Client: Which surface does this binder cover? The target is the large ribosomal subunit protein uL24 from Xanthomonas oryzae pv. oryzae, and the binder is an 87-residue helical miniprotein.

Target: MANRIKKGDQVVINTGKDKGKQGEVLRVDGDRVIVSNANLIKRHTKPNPQAGVAGGVVEREASIHISNVNIVNPATGKGERVGFKVLEDGRKLRVFRSSGEALDA

Starting binder: SELEELVEFLYNFALIPEEYFESPEGKKRYEKLTREKAKRLQEKGISYEQINEGAFILDDIMEEKGVKNKKEIAKEFKRQFKEKFNQ

Modelled complex:
């Protein structure tokens, strides 16, 4: 699986409760990503009396499978699929599959 | 066959992480080898358009099936590639 999605990419969610939501990729973890303010879950933090931590409920972004996000194409404003292009000089370049335009100019 | 050479090229190319190119010299050497292999495919009748469409096909298969079963991935790649280009 190629590195199609990188930290800092603007993406749109394709499925679930957050469908249509846009956000920035905070982290890539194999075939899953963390997208800012998306797929929020509640976590219970355990008390730690030695450190003075009382515990509580914290919302955190859970990971999302990369098949469920698309990179936003700034030219169209829409989430579009990204692939790889092999250049004649041997470089590997990310491109929008619909237009062939490069992401990393 | 040229199709077997194509899937081998794309599979290996897709799996190499960018962090393996820790020096500019190593990166240039790898890019040269990649260029030479792509040129060989073109000499065997595989256009750059076909190489790059093949990359999309392979990427979809790997996303669905994962990357571990190379033989199954190659079999499905050949089936889809032939369907698209060899009708």
């Amino acid at each position: 699986m190629a590195n199609r999605i990188k930290k800092g990419d603007q993406v749109v969610i394709n499925t679930g409760k957050d469908k249509g939501k846009q956000g920035e990729v905070l982290r890539v973890d194999g075939d899953r990503v963390i997208v800012s303010n998306a797929n929020l879950i509640k976590r219970h933090t355990k008390p730690n009396p030695q450190a003075g931590v009382a515990g509580g409920v914290v919302e955190r972004e859970a990971s999302i499978h990369i098949s469920n996000v698309n990179i936003v194409n700034p030219a169209t404003g829409k989430g579009e699929r990204v692939g790889f292009k092999v250049l004649e000089d041997g470089r590997k370049l990310r491109v929008f599959r619909s237009s062939g335009e490069a992401l990393d100019a | 066959s040229e199709l077997e050479e194509l899937v081998e090229f794309l599979y290996n190319f897709a799996l190499i992480p960018e962090e393996y190119f820790e020096s500019p010299e190593g990166k240039k050497r790898y890019e040269k080898l990649t260029r030479e292999k792509a040129k060989r495919l073109q000499e065997k009748g595989i256009s750059y358009e076909q190489i790059n469409e093949g990359a999309f096909i392979l990427d979809d298969i790997m996303e669905e099936k994962g990357v571990k079963n190379k033989k199954e991935i190659a079999k499905e790649f050949k089936r889809q590639f032939k369907e698209k280009f060899n009708q």

Consultant: It covers the target's strands and connecting turn from Gly83 to Val95, the flanking Arg81 and Arg97, and the N-terminal stretch around Arg4. Every structure and shift in binding here comes from computation, not experiment.

Client: Take the starting binder as the incumbent. True or false: Phe56Leu, in its fourth helix, strengthens binding.

Consultant: False; predicted binding is essentially unchanged. Phe56 rests against the target's Gly83, Val95 and Arg97, whereas the smaller leucine only grazes Phe84 and Val95. Elsewhere, binder Ala14 meets target Phe84, and binder Ile16 gains backbone hydrogen bonds to Asn3 and Lys92, which may compensate.

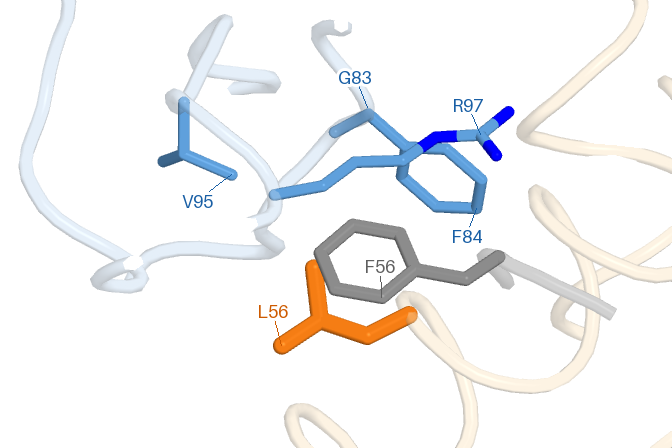
Phe56Leu near Gly83, Phe84, Val95 and Arg97, with the old side chain gray, the new one orange and target residues blue. Here and below, any dashes link polar atoms that lie close in one sampled model; the description keeps to bonds found in a majority of the models.

Client: Determine whether binding rises after Phe56Arg.

Consultant: No, it stays flat in the prediction. Arginine makes no lasting contact with the target, perhaps repelled by Arg97. However, binder Phe13 and Ala14 now reach target Phe84, and binder Glu18 reaches Lys6, possibly offsetting the lost ring.

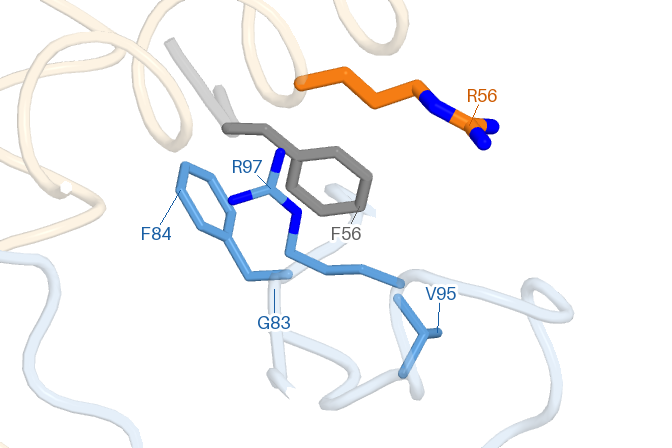
Phe56Arg with target Gly83, Phe84, Val95 and Arg97.

Client: Evaluate Val67Ile, in a binder loop: better, worse or equivalent?

Consultant: Equivalent, as modelled. Valine touches the target's Met1, while isoleucine has no stable partner. Binder Asp59 gains a salt bridge to Arg97, and binder Glu63 loses its bridge to Arg81. The contact with the target's tip seems dispensable.

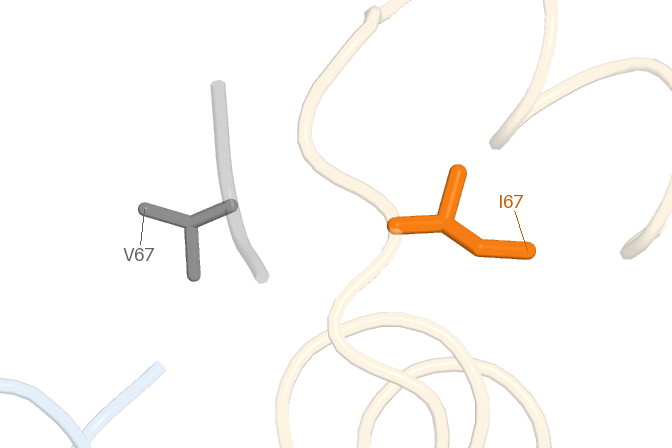
Val67Ile, with the old binder overlaid on the new pose and no target residue near enough to draw.

Client: True or false: Phe56His strengthens binding.

Consultant: False; computed binding barely moves. Histidine keeps a ring against the target's Arg97 and hydrogen-bonds to it, but gives up Gly83 and Val95. Binder Phe13, Ala14 and Ala55 gain contact with target Phe84. It looks like an even trade, and the incumbent keeps Phe56.

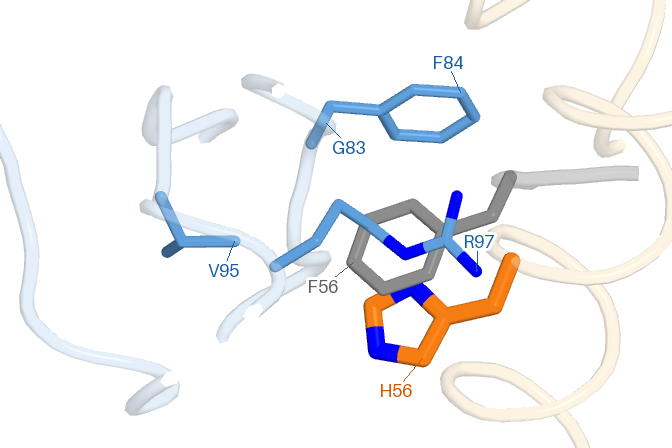
Phe56His beside target Gly83, Phe84, Val95 and Arg97.

Client: Does binding rise after Glu63Asn, farther along that helix?

Consultant: No, it is predicted to stay level. Glu63 forms salt bridges with the target's Arg4 and Arg81, while neutral asparagine just brushes Met1, Arg4, His65, Ile66 and Ser67. The binder's neighboring Glu64 takes over a bridge to Arg4, which may cushion the loss, although binder Phe13 also slips off Val86 and Lys92.

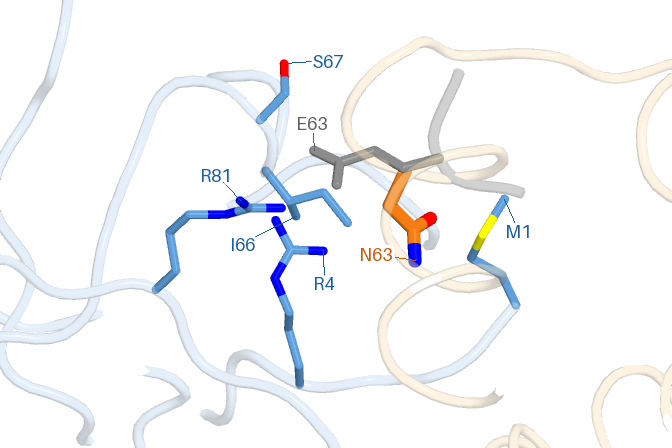
Glu63Asn with target Met1, Arg4, Ile66, Ser67 and Arg81.

Client: Is the Phe9Val variant, changed in the first helix, better, worse or equivalent?

Consultant: Equivalent, by prediction. Phe9 only skims the target's Val86, so little is lost when the shorter valine falls out of reach. Binder Leu10, Phe13 and Ala55 pick up contact with target Phe84, without any net benefit.

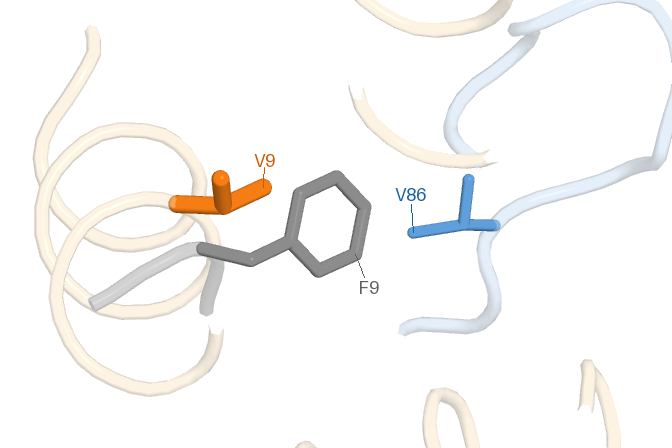
Phe9Val and target Val86.

Client: True or false: Glu63Trp strengthens binding.

Consultant: False; modelled binding is much the same. The salt bridges to the target's Arg4 and Arg81 give way to an indole ring lying against Arg4 and Ile66. Since both asparagine and tryptophan are tolerated, the charge at this position appears optional.

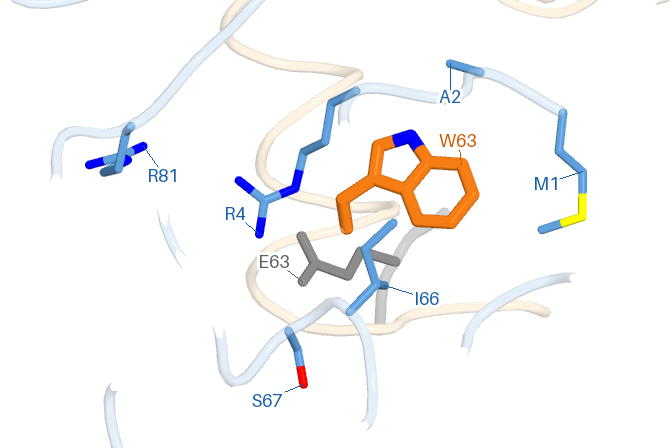
Glu63Trp among target Met1, Ala2, Arg4, Ile66, Ser67 and Arg81.

Client: Determine whether binding rises after Asn52Leu, in the fourth helix.

Consultant: No, it is predicted to fall. Asn52 sits against the target's Lys85 and hydrogen-bonds to the backbone of Val86. A leucine side chain cannot make that bond, which is a plausible cost. The variant cannot be placed reliably on the target, so its new contacts are unknown.

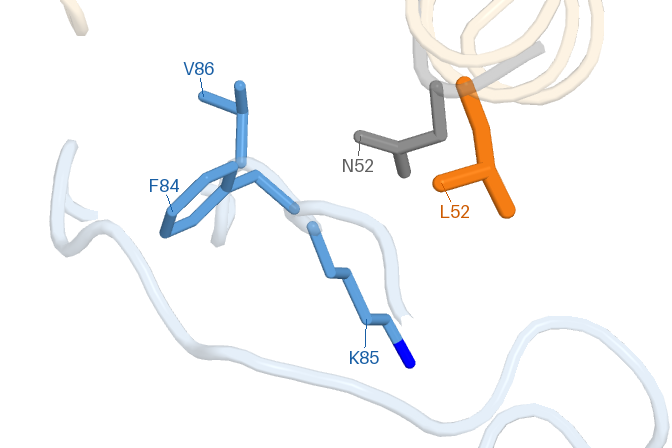
Asn52Leu with target Phe84, Lys85 and Val86.

Client: And Asn52Met: better, worse or equivalent?

Consultant: A far worse binder, in the prediction. Methionine is longer and more flexible, but it too is a poor substitute for the amide that bonds to target Val86. Again the binding arrangement is uncertain, so contacts cannot explain why this loss exceeds leucine's. Asn52 stays.

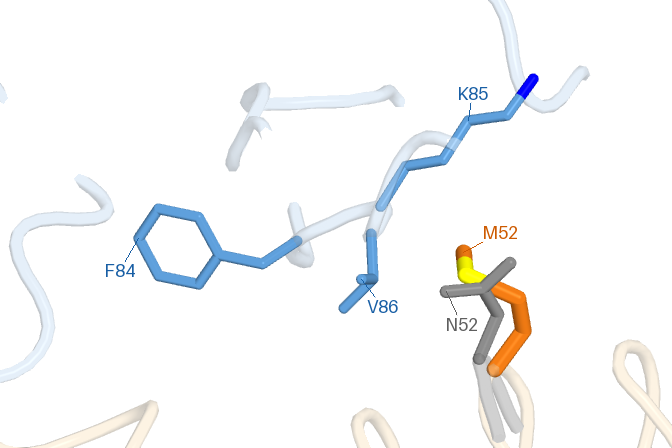
Asn52Met beside target Phe84, Lys85 and Val86.

Client: True or false: Glu31Ser, in the third helix, strengthens binding.

Consultant: False; expected binding is essentially unchanged. Glutamate lies against Gly90 and Arg91 in the target's turn, and serine retains only Gly90. Binder Phe21 gains contact with Lys92, Glu22 a salt bridge to Lys6, and Tyr48 a hydrogen bond to the Val86 backbone, while Arg35 leaves Glu88. The rearrangement seems to balance out.

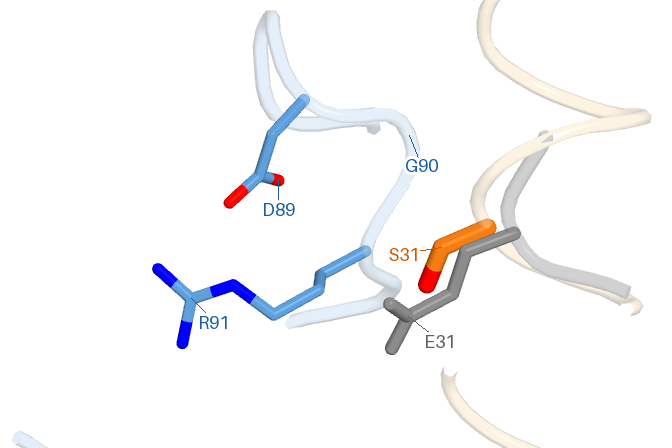
Glu31Ser with target Asp89, Gly90 and Arg91.

Client: Does binding rise after Glu31Tyr?

Consultant: No, the prediction is flat. Tyrosine covers the same target residues as glutamate, Gly90 and Arg91. Neither removing the negative charge nor adding a ring appears to help here, so the starting binder remains the incumbent.

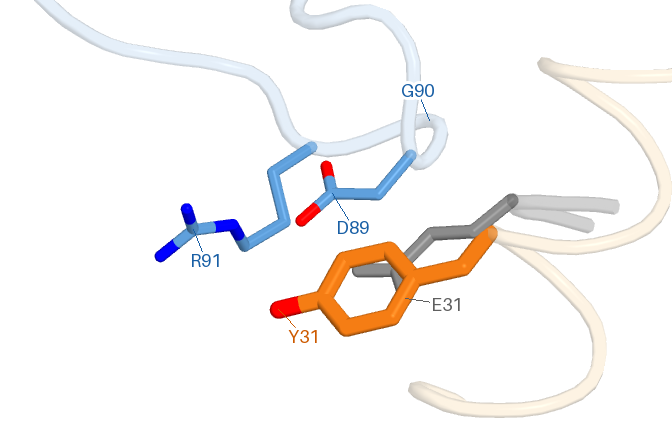
Glu31Tyr next to target Asp89, Gly90 and Arg91.

Client: Evaluate Phe13Trp, in the first helix: better, worse or equivalent?

Consultant: A better binder, as predicted. Phe13 contacts the target's Val86 and Lys92, with a backbone hydrogen bond to Lys92. Tryptophan preserves all of that and extends to Phe84 and Lys85. Its broader ring probably buries more of the strand's nonpolar surface. This variant becomes the incumbent.

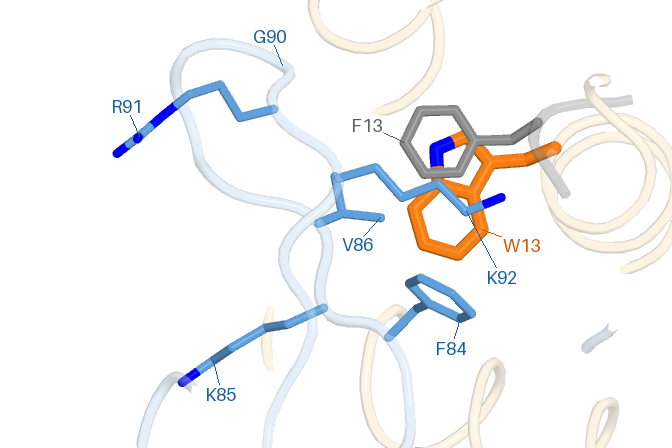
Phe13Trp with target Phe84, Lys85, Val86, Gly90, Arg91 and Lys92.

Client: True or false: Phe56Val strengthens binding in that incumbent.

Consultant: False; predicted binding gets much weaker. The ring that covers the target's Gly83, Val95 and Arg97 is gone, and no dependable arrangement emerges. Lost contact alone is an unlikely explanation, since arginine is tolerated without a steady partner. Valine branches close to the backbone and may unsettle the helix, or the position may be less forgiving with Trp13 present.

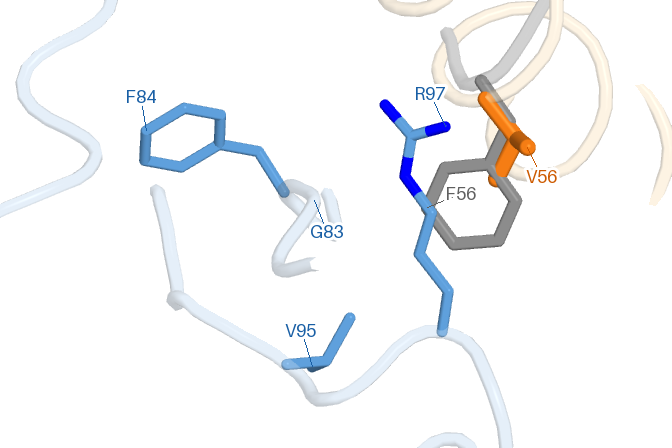
Phe56Val near target Gly83, Phe84, Val95 and Arg97.

Client: Determine whether binding rises after Asn52His.

Consultant: No, computed binding falls. Histidine keeps both the contact with target Lys85 and the hydrogen bond to the Val86 backbone, and also leans on Val86, while binder Tyr48 loses its hold on that residue. So the bond alone is not enough. Taken with leucine and methionine, this suggests the site suits asparagine's compact shape as well as its polarity.

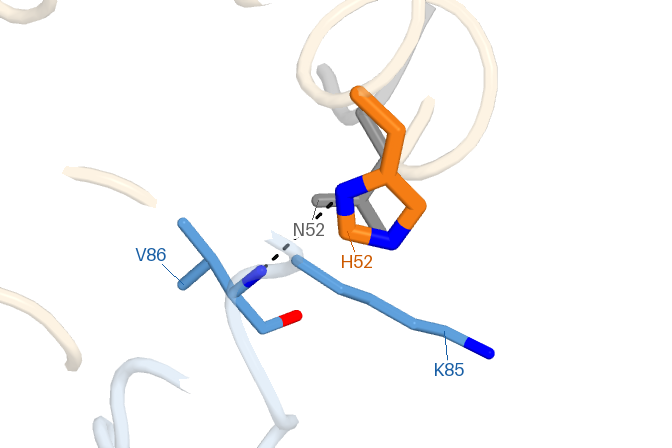
Asn52His with target Lys85 and Val86.

Client: Is Glu18Tyr, in the second helix, better, worse or equivalent?

Consultant: Better, according to the prediction. Glutamate hardly reaches the target's Asn3 and Lys6. Tyrosine settles against Phe84 and Arg94 and hydrogen-bonds to Asp104, a fitting use of an aromatic ring tipped with a hydroxyl. Binder Ile16 also gains a backbone hydrogen bond to Lys92, and Glu22 a salt bridge to Lys6. Tyr18 joins Trp13 in the incumbent.

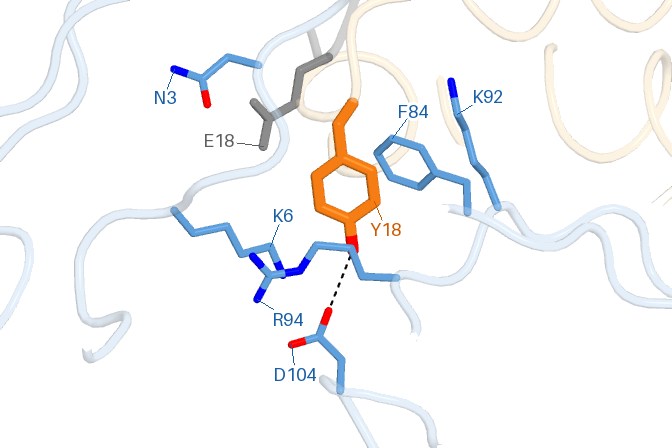
Glu18Tyr among target Asn3, Lys6, Phe84, Lys92, Arg94 and Asp104.

Client: True or false: Ala14Leu, next to Trp13, strengthens binding.

Consultant: True, modelled binding improves. Alanine lightly touches the target's Ala2 and Lys92, and leucine adds only a glancing contact with Phe84. The benefit may be partly indirect: binder Pro17 now meets Ala2, and Tyr18 rests on Arg4 and forms a backbone-to-backbone hydrogen bond with Asn3, though binder Glu63 loses Met1. Leu14 is carried forward.

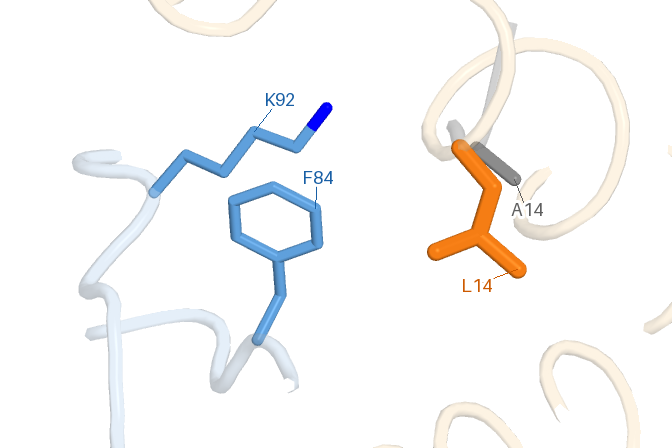
Ala14Leu with target Phe84 and Lys92.

Client: Does binding rise after Glu31Lys?

Consultant: Yes, it is predicted to rise. The side chain shifts from the target's Gly90 and Arg91 to Asp89 and Gly90. Positive charge may suit the acidic Asp89 in a way that serine and tyrosine cannot, although no salt bridge appears and those variants come from an earlier incumbent. Binder Glu19 gains contact with Lys6 and a hydrogen bond to the Lys7 backbone, while Arg35 loses its bond to the Asp89 backbone. Lys31 is kept.

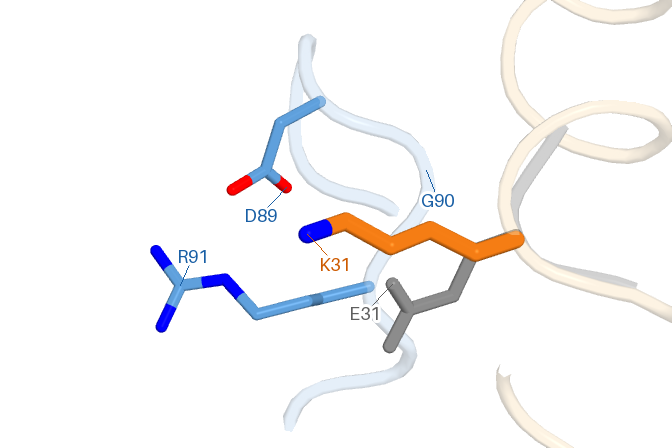
Glu31Lys beside target Asp89, Gly90 and Arg91.

Client: Which design comes out best overall?

Consultant: The one combining Phe13Trp, Ala14Leu, Glu18Tyr and Glu31Lys. It is predicted to bind far better than the starting binder, and its interface is modelled with confidence.

Final binder: SELEELVEFLYNWLLIPYEYFESPEGKKRYKKLTREKAKRLQEKGISYEQINEGAFILDDIMEEKGVKNKKEIAKEFKRQFKEKFNQ

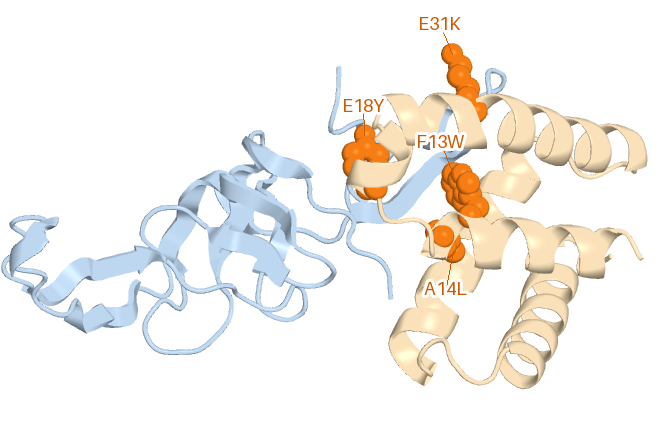
The whole final complex, with the target pale blue, the binder pale orange and the side chains that differ from the start as orange spheres.

Client: What does this target want from a binder?

Consultant: The predictions favor nonpolar cover around the target's Phe84, where the binder's Trp13, Leu14 and Tyr18 all converge in the final design. Position 13 suits a broad aromatic that also spans Val86 and Lys92, position 14 a larger aliphatic side chain, and position 18 a ring able to hydrogen-bond to Asp104. Position 52 calls for compact, polar asparagine against the Val86 backbone, and position 31 favors lysine beside Asp89.

Binder Phe56 covers Gly83, Lys85, Val95 and Arg97, though the starting design tolerates leucine, arginine or histidine there. Binder Asp59 and Asp60 pair with the target's Arg4, Arg81 and Arg97, but no variant tests their importance. The changes tried at binder positions 9, 63 and 67 make little predicted difference. What the predictions argue against is leucine, methionine or histidine at 52, and valine at 56.